Varying a minibinder against yeast Sm D3

The surface covered by this 94-residue minibinder lies on the Sm domain of small nuclear ribonucleoprotein Sm D3 from Saccharomyces cerevisiae. It consists mainly of a strand near the domain's C-terminus, whose backbone can pair with a binder strand, and a neighboring nonpolar patch around the N-terminal helix.

Target sequence: IPVKLLNEAQGHIVSLELTTGATYRGKLVESEDSMNVQLRDVIATEPQGAVTHMDQIFVRGSQIKFIVVPDLL

Starting binder sequence: SERLRREIRLVRFLIRLIEAVLAGDPHAPPVILNPAGYAASNPHGARFVRRNPELVAEHNSVEADTPDEARRYQQVTLEILRLYLADLEAELAS

The two are predicted to dock like this:
């Protein structure tokens, strides 16, 4: 698990896809070695396309398929 | 079969991102892949993880603490995704 890469993404907008096919886009505010993450200002897109907004969400690493870190440079 | 086509599109997208990262594009986002999440989410992912235990173990072992390690992580991730894509495409064709 690339713990340091994930930790460096804190403060950045990330996109992740869950095992359900839902995607979340938001600011990564906390991450754990297990890939558990907390996002803020989240746009959640359901597999069918429905979009919702959440102030904050906690996601277990076991539910994550991938994370993309668009501005980590 | 729409789920399979969607998965193929996503995997192709991730491959293009990693190829751009490895080519040195400063705007290309690095990708963090969790093969266990794929195994939990669908039968194609579960089959892939079961068939490729050594590659998944190699991927899980990369620390990515240095720039060279981070590059190796993206290279191993790309290999996983290319093999997974080939499996998905073979399934779609059958």
């Amino acid at each position: 698990i690339p713990v340091k890469l994930l930790n460096e993404a804190q403060g950045h907008i990330v996109s992740l896809e869950l095992t359900t096919g839902a995607t979340y886009r938001g600011k990564l505010v906390e991450s754990e070695d297990s890939m558990n993450v907390q996002l803020r200002d989240v746009i959640a897109t359901e597999p069918q396309g429905a979009v919702t907004h959440m102030d904050q969400i906690f996601v277990r690493g076991s539910q994550i398929k991938f994370i993309v870190v668009p501005d980590l440079l | 079969s729409e789920r399979l086509r969607r998965e193929i599109r996503l995997v192709r997208f991730l491959i293009r991102l990693i190829e751009a990262v490895l080519a040195g594009d400063p705007h290309a986002p690095p990708v963090i892949l969790n093969p266990a999440g794929y195994a939990a989410s669908n039968p194609h992912g579960a089959r892939f993880v079961r068939r490729n235990p050594e590659l998944v173990a190699e991927h899980n072992s990369v620390e990515a603490d240095t720039p060279d390690e981070a590059r190796r992580y993206q290279q191993v991730t790309l290999e996983i995704l290319r093999l997974y894509l080939a499996d998905l495409e073979a399934e779609l064709a059958s």

All structures and outcomes here are computed, and none comes from an experiment. At the start, binder Pro30, Ile32 and Asn34 form backbone hydrogen bonds with target Val69, Ile67 and Lys65, respectively. Each round is compared with the working design, meaning the best variant so far.

In round 1, what happens when the binder takes Leu10→Ala, Pro29→Met and Asp65→Trp together?

Prediction: The variant is a better predicted binder, and all three mutations enter the working design. On the binder strand, Met29 keeps proline's contacts with target Val68 and Pro70 and adds Val69. Loop residue Trp65 rests against target Lys4, replacing a backbone hydrogen bond, while Ala10 in the first helix gives up a marginal contact with target Glu17. Added nonpolar contact may help, but no single mutation can be credited.

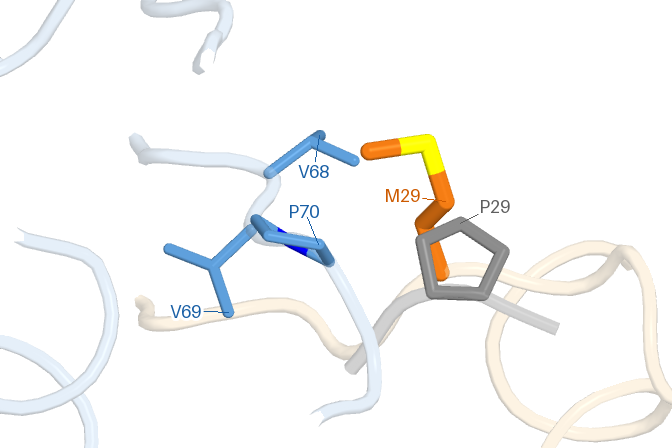
Pro29→Met, with the old side chain in gray, the new one in orange, and target Val68, Val69 and Pro70 in blue. In every panel, a dashed line is a polar contact in that particular model; only those that persist from model to model count as bonds in the text.

How does the binder fare in round 2 with Ile32→Leu, Tyr38→Thr and Tyr73→Phe?

Prediction: Predicted affinity falls sharply, and the set is discarded. Strand residue Leu32 still meets target Leu5 and Leu6, but trades Pro2 and Met35 for Ile1 and Val69. In the binder's helices, Thr38 all but loses target Lys65, while Phe73 stays against target Pro2. The altered fit at 32 or the shorter side chain at 38 could be responsible, though the three effects cannot be separated.

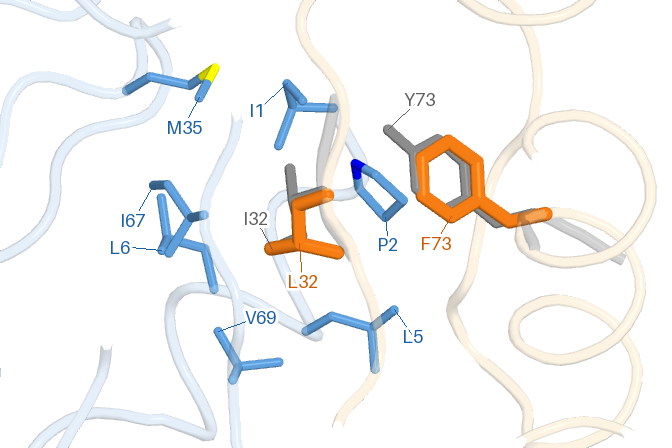
Ile32→Leu and Tyr73→Phe, with target Ile1, Pro2, Leu5, Leu6, Met35, Ile67 and Val69.

What do Gly45→Ala, Trp65→Asp and Ile80→Glu do in round 3?

Prediction: Predicted affinity is slightly lower, so the working design stands. Asp65 stays against target Lys4 and adds a salt bridge to it. Binder helix positions 45 and 80 have no stable target contact before or after. Elsewhere, binder Leu17 and Ala64 lose target Val68 and Pro2, although other contacts form. Whatever the salt bridge offers appears to be outweighed.

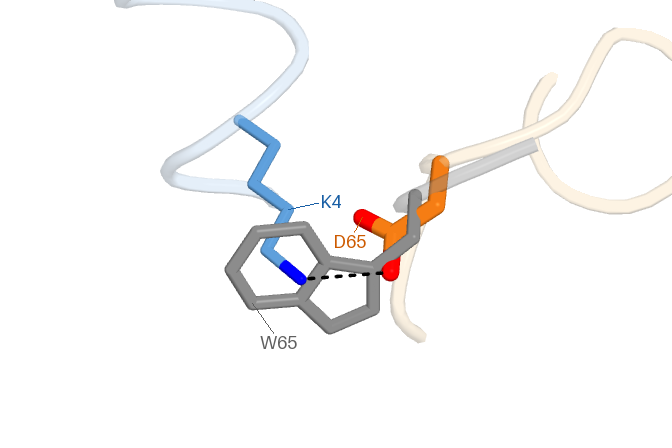
Trp65→Asp beside target Lys4.

In round 4, what is the effect of Ile32→Met alone?

Prediction: The predicted effect is negative, and isoleucine stays. Methionine preserves the backbone pairing with target Ile67 and the contacts with Pro2, Leu5 and Leu6, but loses Met35. Isoleucine branches close to the backbone, which suits a strand, and its shape may fit this patch better than a flexible chain does.

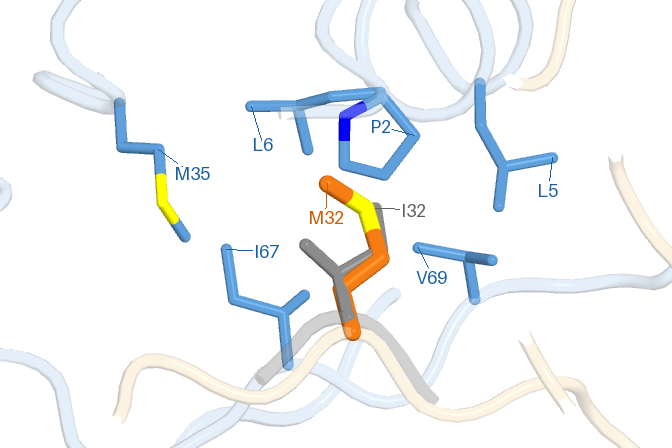
Ile32→Met among target Pro2, Leu5, Leu6, Met35, Ile67 and Val69.

What comes of adding a methyl group to the binder's second helix with Gly37→Ala in round 5?

Prediction: Predicted affinity rises slightly, and Ala37 is carried forward. Glycine only grazes target Thr19, Ser62, Ile64 and Lys65, whereas alanine settles against Lys65. The gain may come from that contact or from alanine's stronger preference for helices.

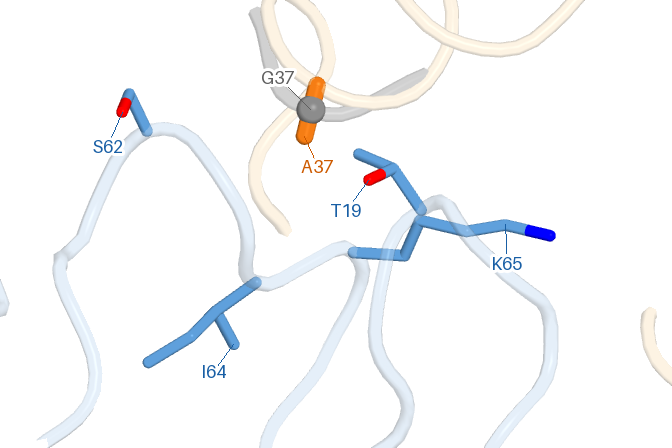
Gly37→Ala near target Thr19, Ser62, Ile64 and Lys65.

Where do Ala28→Val, Pro30→Asn and Val62→Trp leave the binder in round 6?

Prediction: It is a far poorer predicted binder, and none is kept. In the loops, Val28 makes firmer contact with target Asp71, and Trp62 gains a backbone hydrogen bond with target Ile1. Asn30 keeps the strand pairing but exchanges packing against target Val69 and Asp71 for Leu5. Binder Glu7 also loses its salt bridge with target Lys65. These mixed changes do not clearly explain so large a drop.

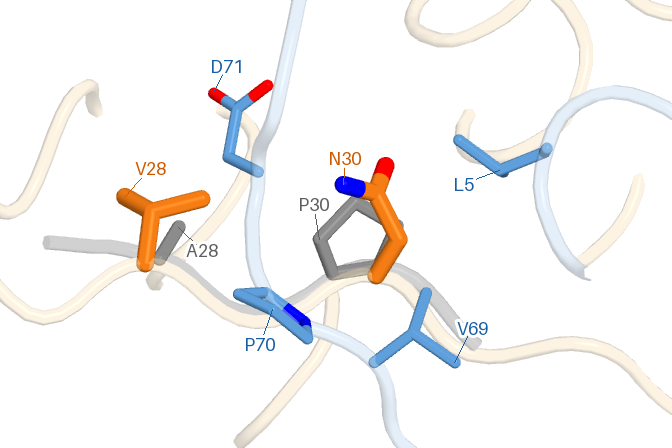
Pro30→Asn and Ala28→Val, with target Leu5, Val69, Pro70 and Asp71.

In round 7, how does a larger loop residue, Ala64→Trp, affect the binder?

Prediction: The mutation is predicted to be slightly deleterious and is dropped. Alanine touches target Pro2, and tryptophan reaches Leu5 and Leu73 as well. The added contacts do not account for the result, but the loop may accommodate the bulky ring poorly.

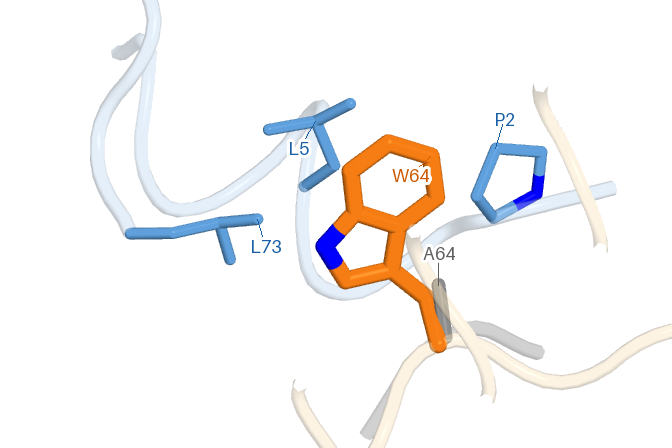
Ala64→Trp with target Pro2, Leu5 and Leu73.

What does Pro30→Phe do on the binder strand in round 8?

Prediction: Predicted affinity is slightly higher, and Phe30 joins the working design. The backbone bond with target Val69 persists, while packing shifts from target Val69 and Asp71 to Leu5 and Asp71. Binder Met29 also regains target Pro70, a contact lost in round 5. A ring that reaches the nonpolar Leu5 plausibly suits this spot.

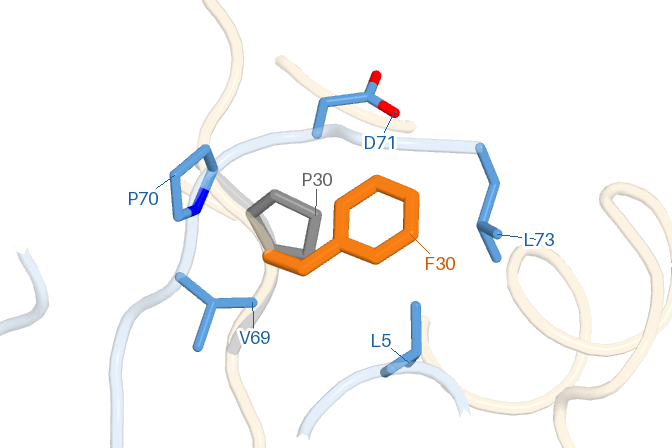
Pro30→Phe with target Leu5, Val69, Pro70, Asp71 and Leu73.

Which way does round 9 go, with His27→Gly, Met29→Pro and Glu63→Ala?

Prediction: The set is predicted to be neutral and is not adopted. Pro29 retains target Val68 but loses Val69 and Pro70. Two loop positions that had no stable contact now approach the target: the Gly27 backbone hydrogen-bonds to Asp71, and Ala63 brushes Ile1 and Pro2. Gains and losses may cancel.

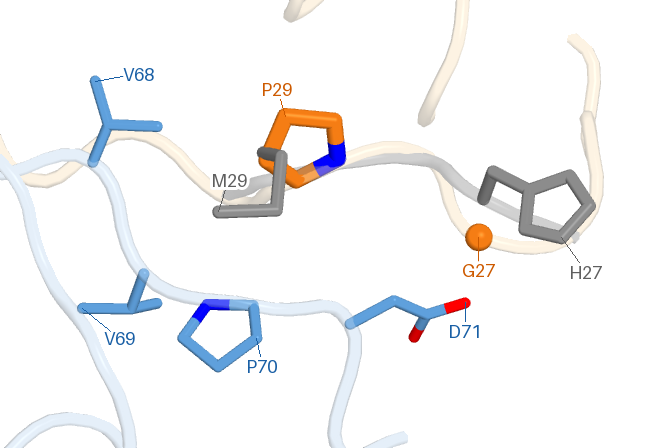
Met29→Pro and His27→Gly, with target Val68, Val69, Pro70 and Asp71.

In round 10, what follows when Tyr38→Met removes a ring from the binder's second helix?

Prediction: Predicted affinity is about the same, and tyrosine remains. Tyrosine lies against target Lys65, which methionine hardly reaches. Binder Asn34 now packs against that lysine, which may compensate.

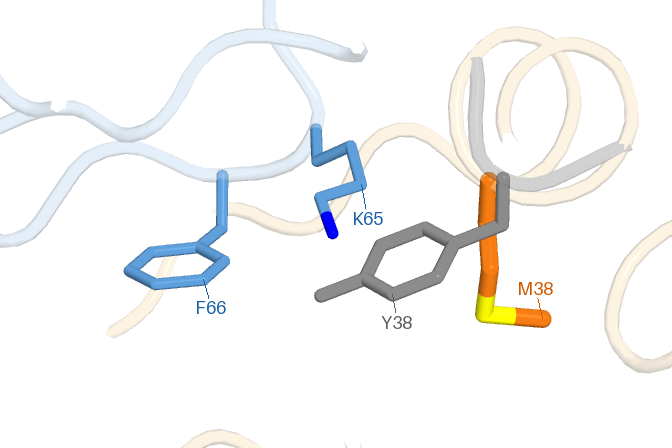
Tyr38→Met near target Lys65 and Phe66.

What does a positive charge in a binder loop, Ala28→Lys, bring in round 11?

Prediction: The predicted effect is negligible, so Ala28 stays. In the working design, this alanine now shares a backbone hydrogen bond with target Asp71. Lysine makes the same bond and forms no salt bridge, suggesting that the backbone does the work here.

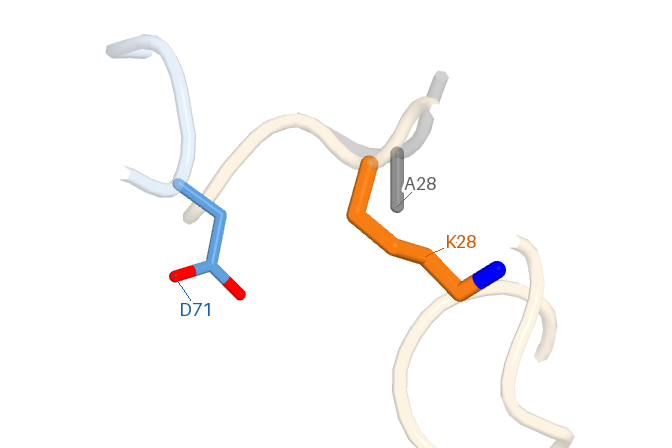
Ala28→Lys beside target Asp71.

How does the binder respond to Tyr38→Gln in round 12?

Prediction: Predicted affinity falls, and the mutation is set aside. Like methionine, glutamine scarcely contacts target Lys65, but this time binder Ala37 loses its hold on the lysine too. A polar amide may be a worse neighbor for the lysine's hydrocarbon stem than tyrosine or methionine is.

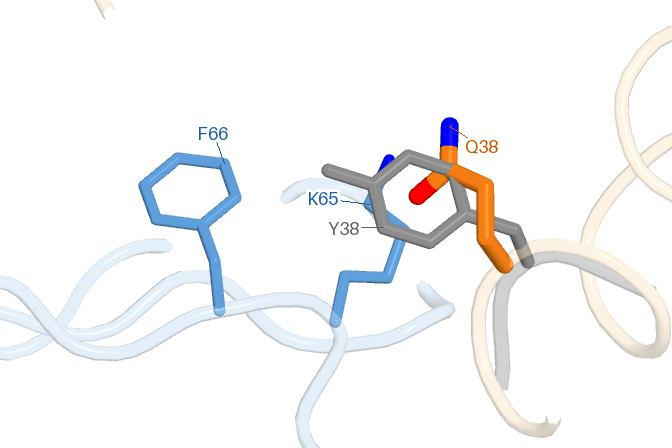
Tyr38→Gln near target Lys65 and Phe66.

In round 13, what is the outcome of the binder mutation Ala28→His?

Prediction: Predicted affinity hardly moves, and the working design is unchanged. Histidine keeps the backbone bond with target Asp71, as alanine and lysine do, which again suggests a minor role for this side chain.

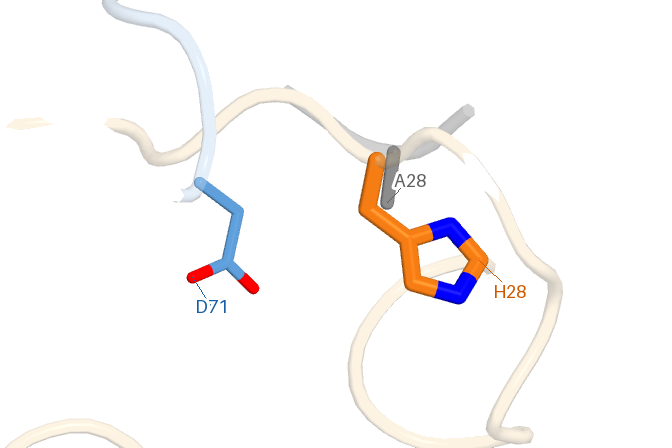
Ala28→His beside target Asp71.

What happens when round 14 combines Met29→Pro, Glu63→Ala and Trp65→Asp?

Prediction: The variant is a comparable predicted binder and is not taken forward. Pro29 again holds only target Val68, Ala63 makes no stable contact, and Asp65 swaps packing against target Lys4 for a backbone hydrogen bond. A new hydrogen bond from binder His27 to target Asp71 may offset the losses. Two mutations from round 1 are reversed here, so neither Met29 nor Trp65 seems essential in this setting.

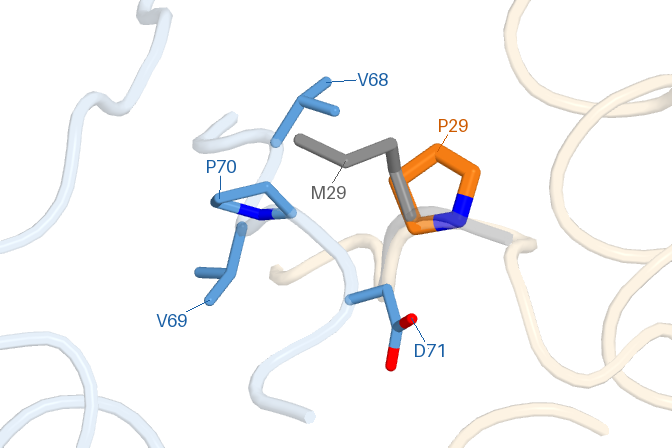
Met29→Pro with target Val68, Val69, Pro70 and Asp71.

How does Pro67→Phe, in the binder's fifth helix, play out in round 15?

Prediction: It is predicted to be deleterious, and proline is retained. Phenylalanine turns a glancing contact with target Leu73 into a close one, but binder Trp65 comes away from target Lys4. Proline's rigidity may help position the neighboring loop.

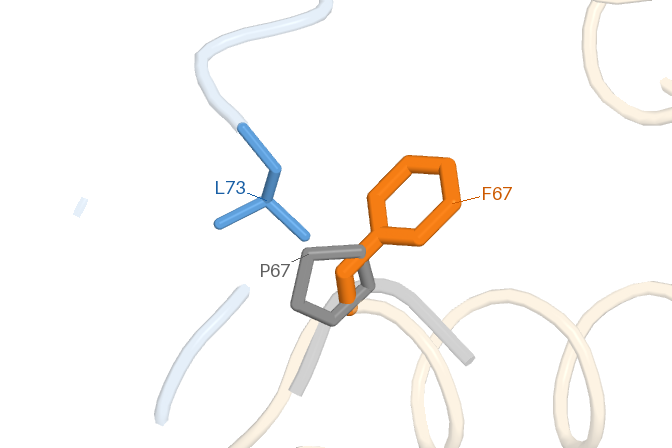
Pro67→Phe beside target Leu73.

In round 16, what does Tyr73→Met do farther along that helix?

Prediction: The result is a poorer predicted binder, so Tyr73 stays. Both side chains contact target Pro2, and the contacts alone offer no clear explanation. Aromatic rings often stack well against proline, and methionine may be a weak substitute for that flat face.

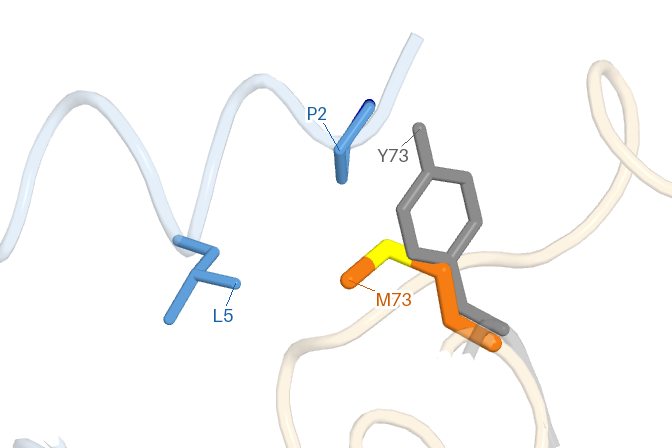
Tyr73→Met with target Pro2 and Leu5.

What comes of removing a charge from the binder's first helix with Arg6→Leu in round 17?

Prediction: Predicted affinity is essentially unchanged, and arginine remains. Its initial salt bridge with target Glu17 is lost in round 1, and in the working design it only skims target Pro47. Leucine has no lasting target contact, so there seems little to lose or gain.

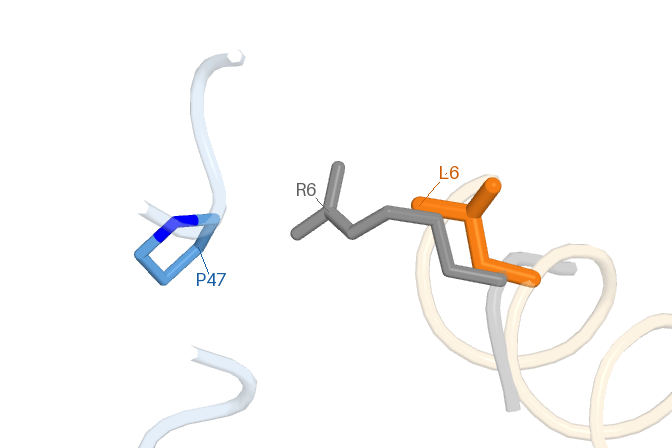
Arg6→Leu near target Pro47.

In round 18, how does a more polar ring, Phe30→His, compare on the binder strand?

Prediction: The mutation is predicted to be neutral, and Phe30 is kept. Histidine preserves the contacts with target Leu5 and Asp71 and the backbone bond with Val69, and adds a hydrogen bond to Asp71. That bond may only repay the cost of taking polar groups out of water.

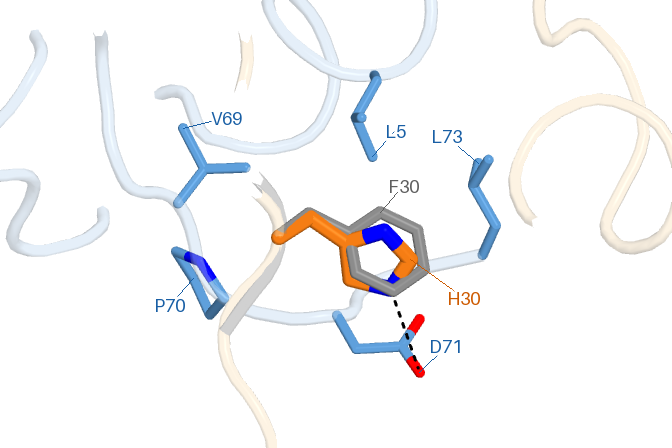
Phe30→His with target Leu5, Val69, Pro70, Asp71 and Leu73.

What happens on the same strand with Asn34→Val in round 19?

Prediction: Predicted affinity stays about level, and Asn34 remains. Asparagine hydrogen-bonds to the backbone of target Gly61 and Ile64. Valine gives up those bonds, keeps the contact with target Met35 and the backbone pairing with Lys65, and adds packing against Ile64 and Lys65. Nonpolar contact apparently stands in for the polar bonds.

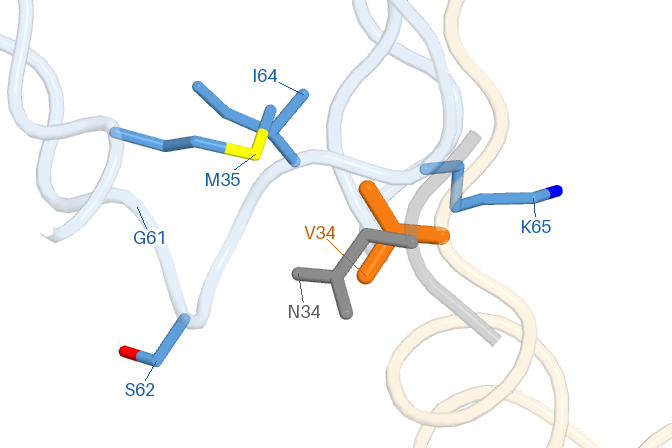
Asn34→Val among target Met35, Gly61, Ser62, Ile64 and Lys65.

The best design overall is the working design from round 8, carrying Leu10→Ala, Pro29→Met, Pro30→Phe, Gly37→Ala and Asp65→Trp. It is a far better predicted binder than the start, and its interface is modelled with confidence.

Final binder sequence: SERLRREIRAVRFLIRLIEAVLAGDPHAMFVILNPAAYAASNPHGARFVRRNPELVAEHNSVEAWTPDEARRYQQVTLEILRLYLADLEAELAS

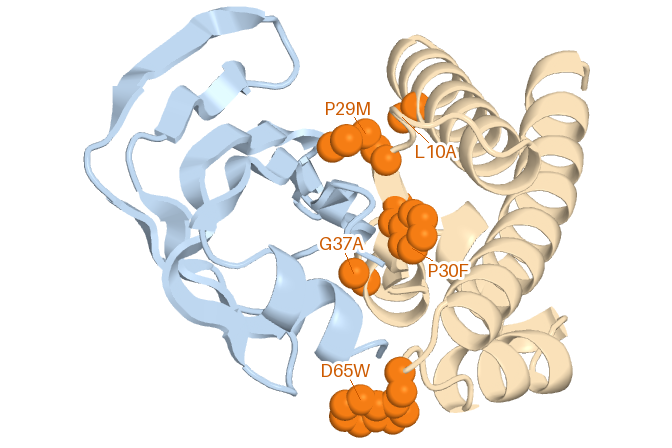
The whole final complex, with the target in pale blue, the binder in pale orange, and side chains that differ from the start as orange spheres.

Against this target, the predictions favor a binder whose backbone pairs with target Lys65, Ile67, Val69 and Asp71 through binder positions 34, 32, 30 and 28. They prefer isoleucine at 32, facing target Pro2, Leu5 and Leu6, and a phenylalanine or histidine ring at 30. Asparagine and valine serve about equally at 34, as do alanine, lysine and histidine at 28. Around the strand, they favor tyrosine at binder 73 against target Pro2, and alanine at 37 with tyrosine or methionine at 38 near target Lys65. Binder Ala10, Met29 and Trp65 are favored only as a group.

The predictions argue against methionine at binder 32 or 73, glutamine at 38, phenylalanine at 67 and, mildly, tryptophan at 64. They most strongly disfavor the combinations of Leu32, Thr38 and Phe73, and of Val28, Asn30 and Trp62. Overall, they favor a close fit along the paired strand and the nonpolar patch over extra bulk reaching toward target Leu73.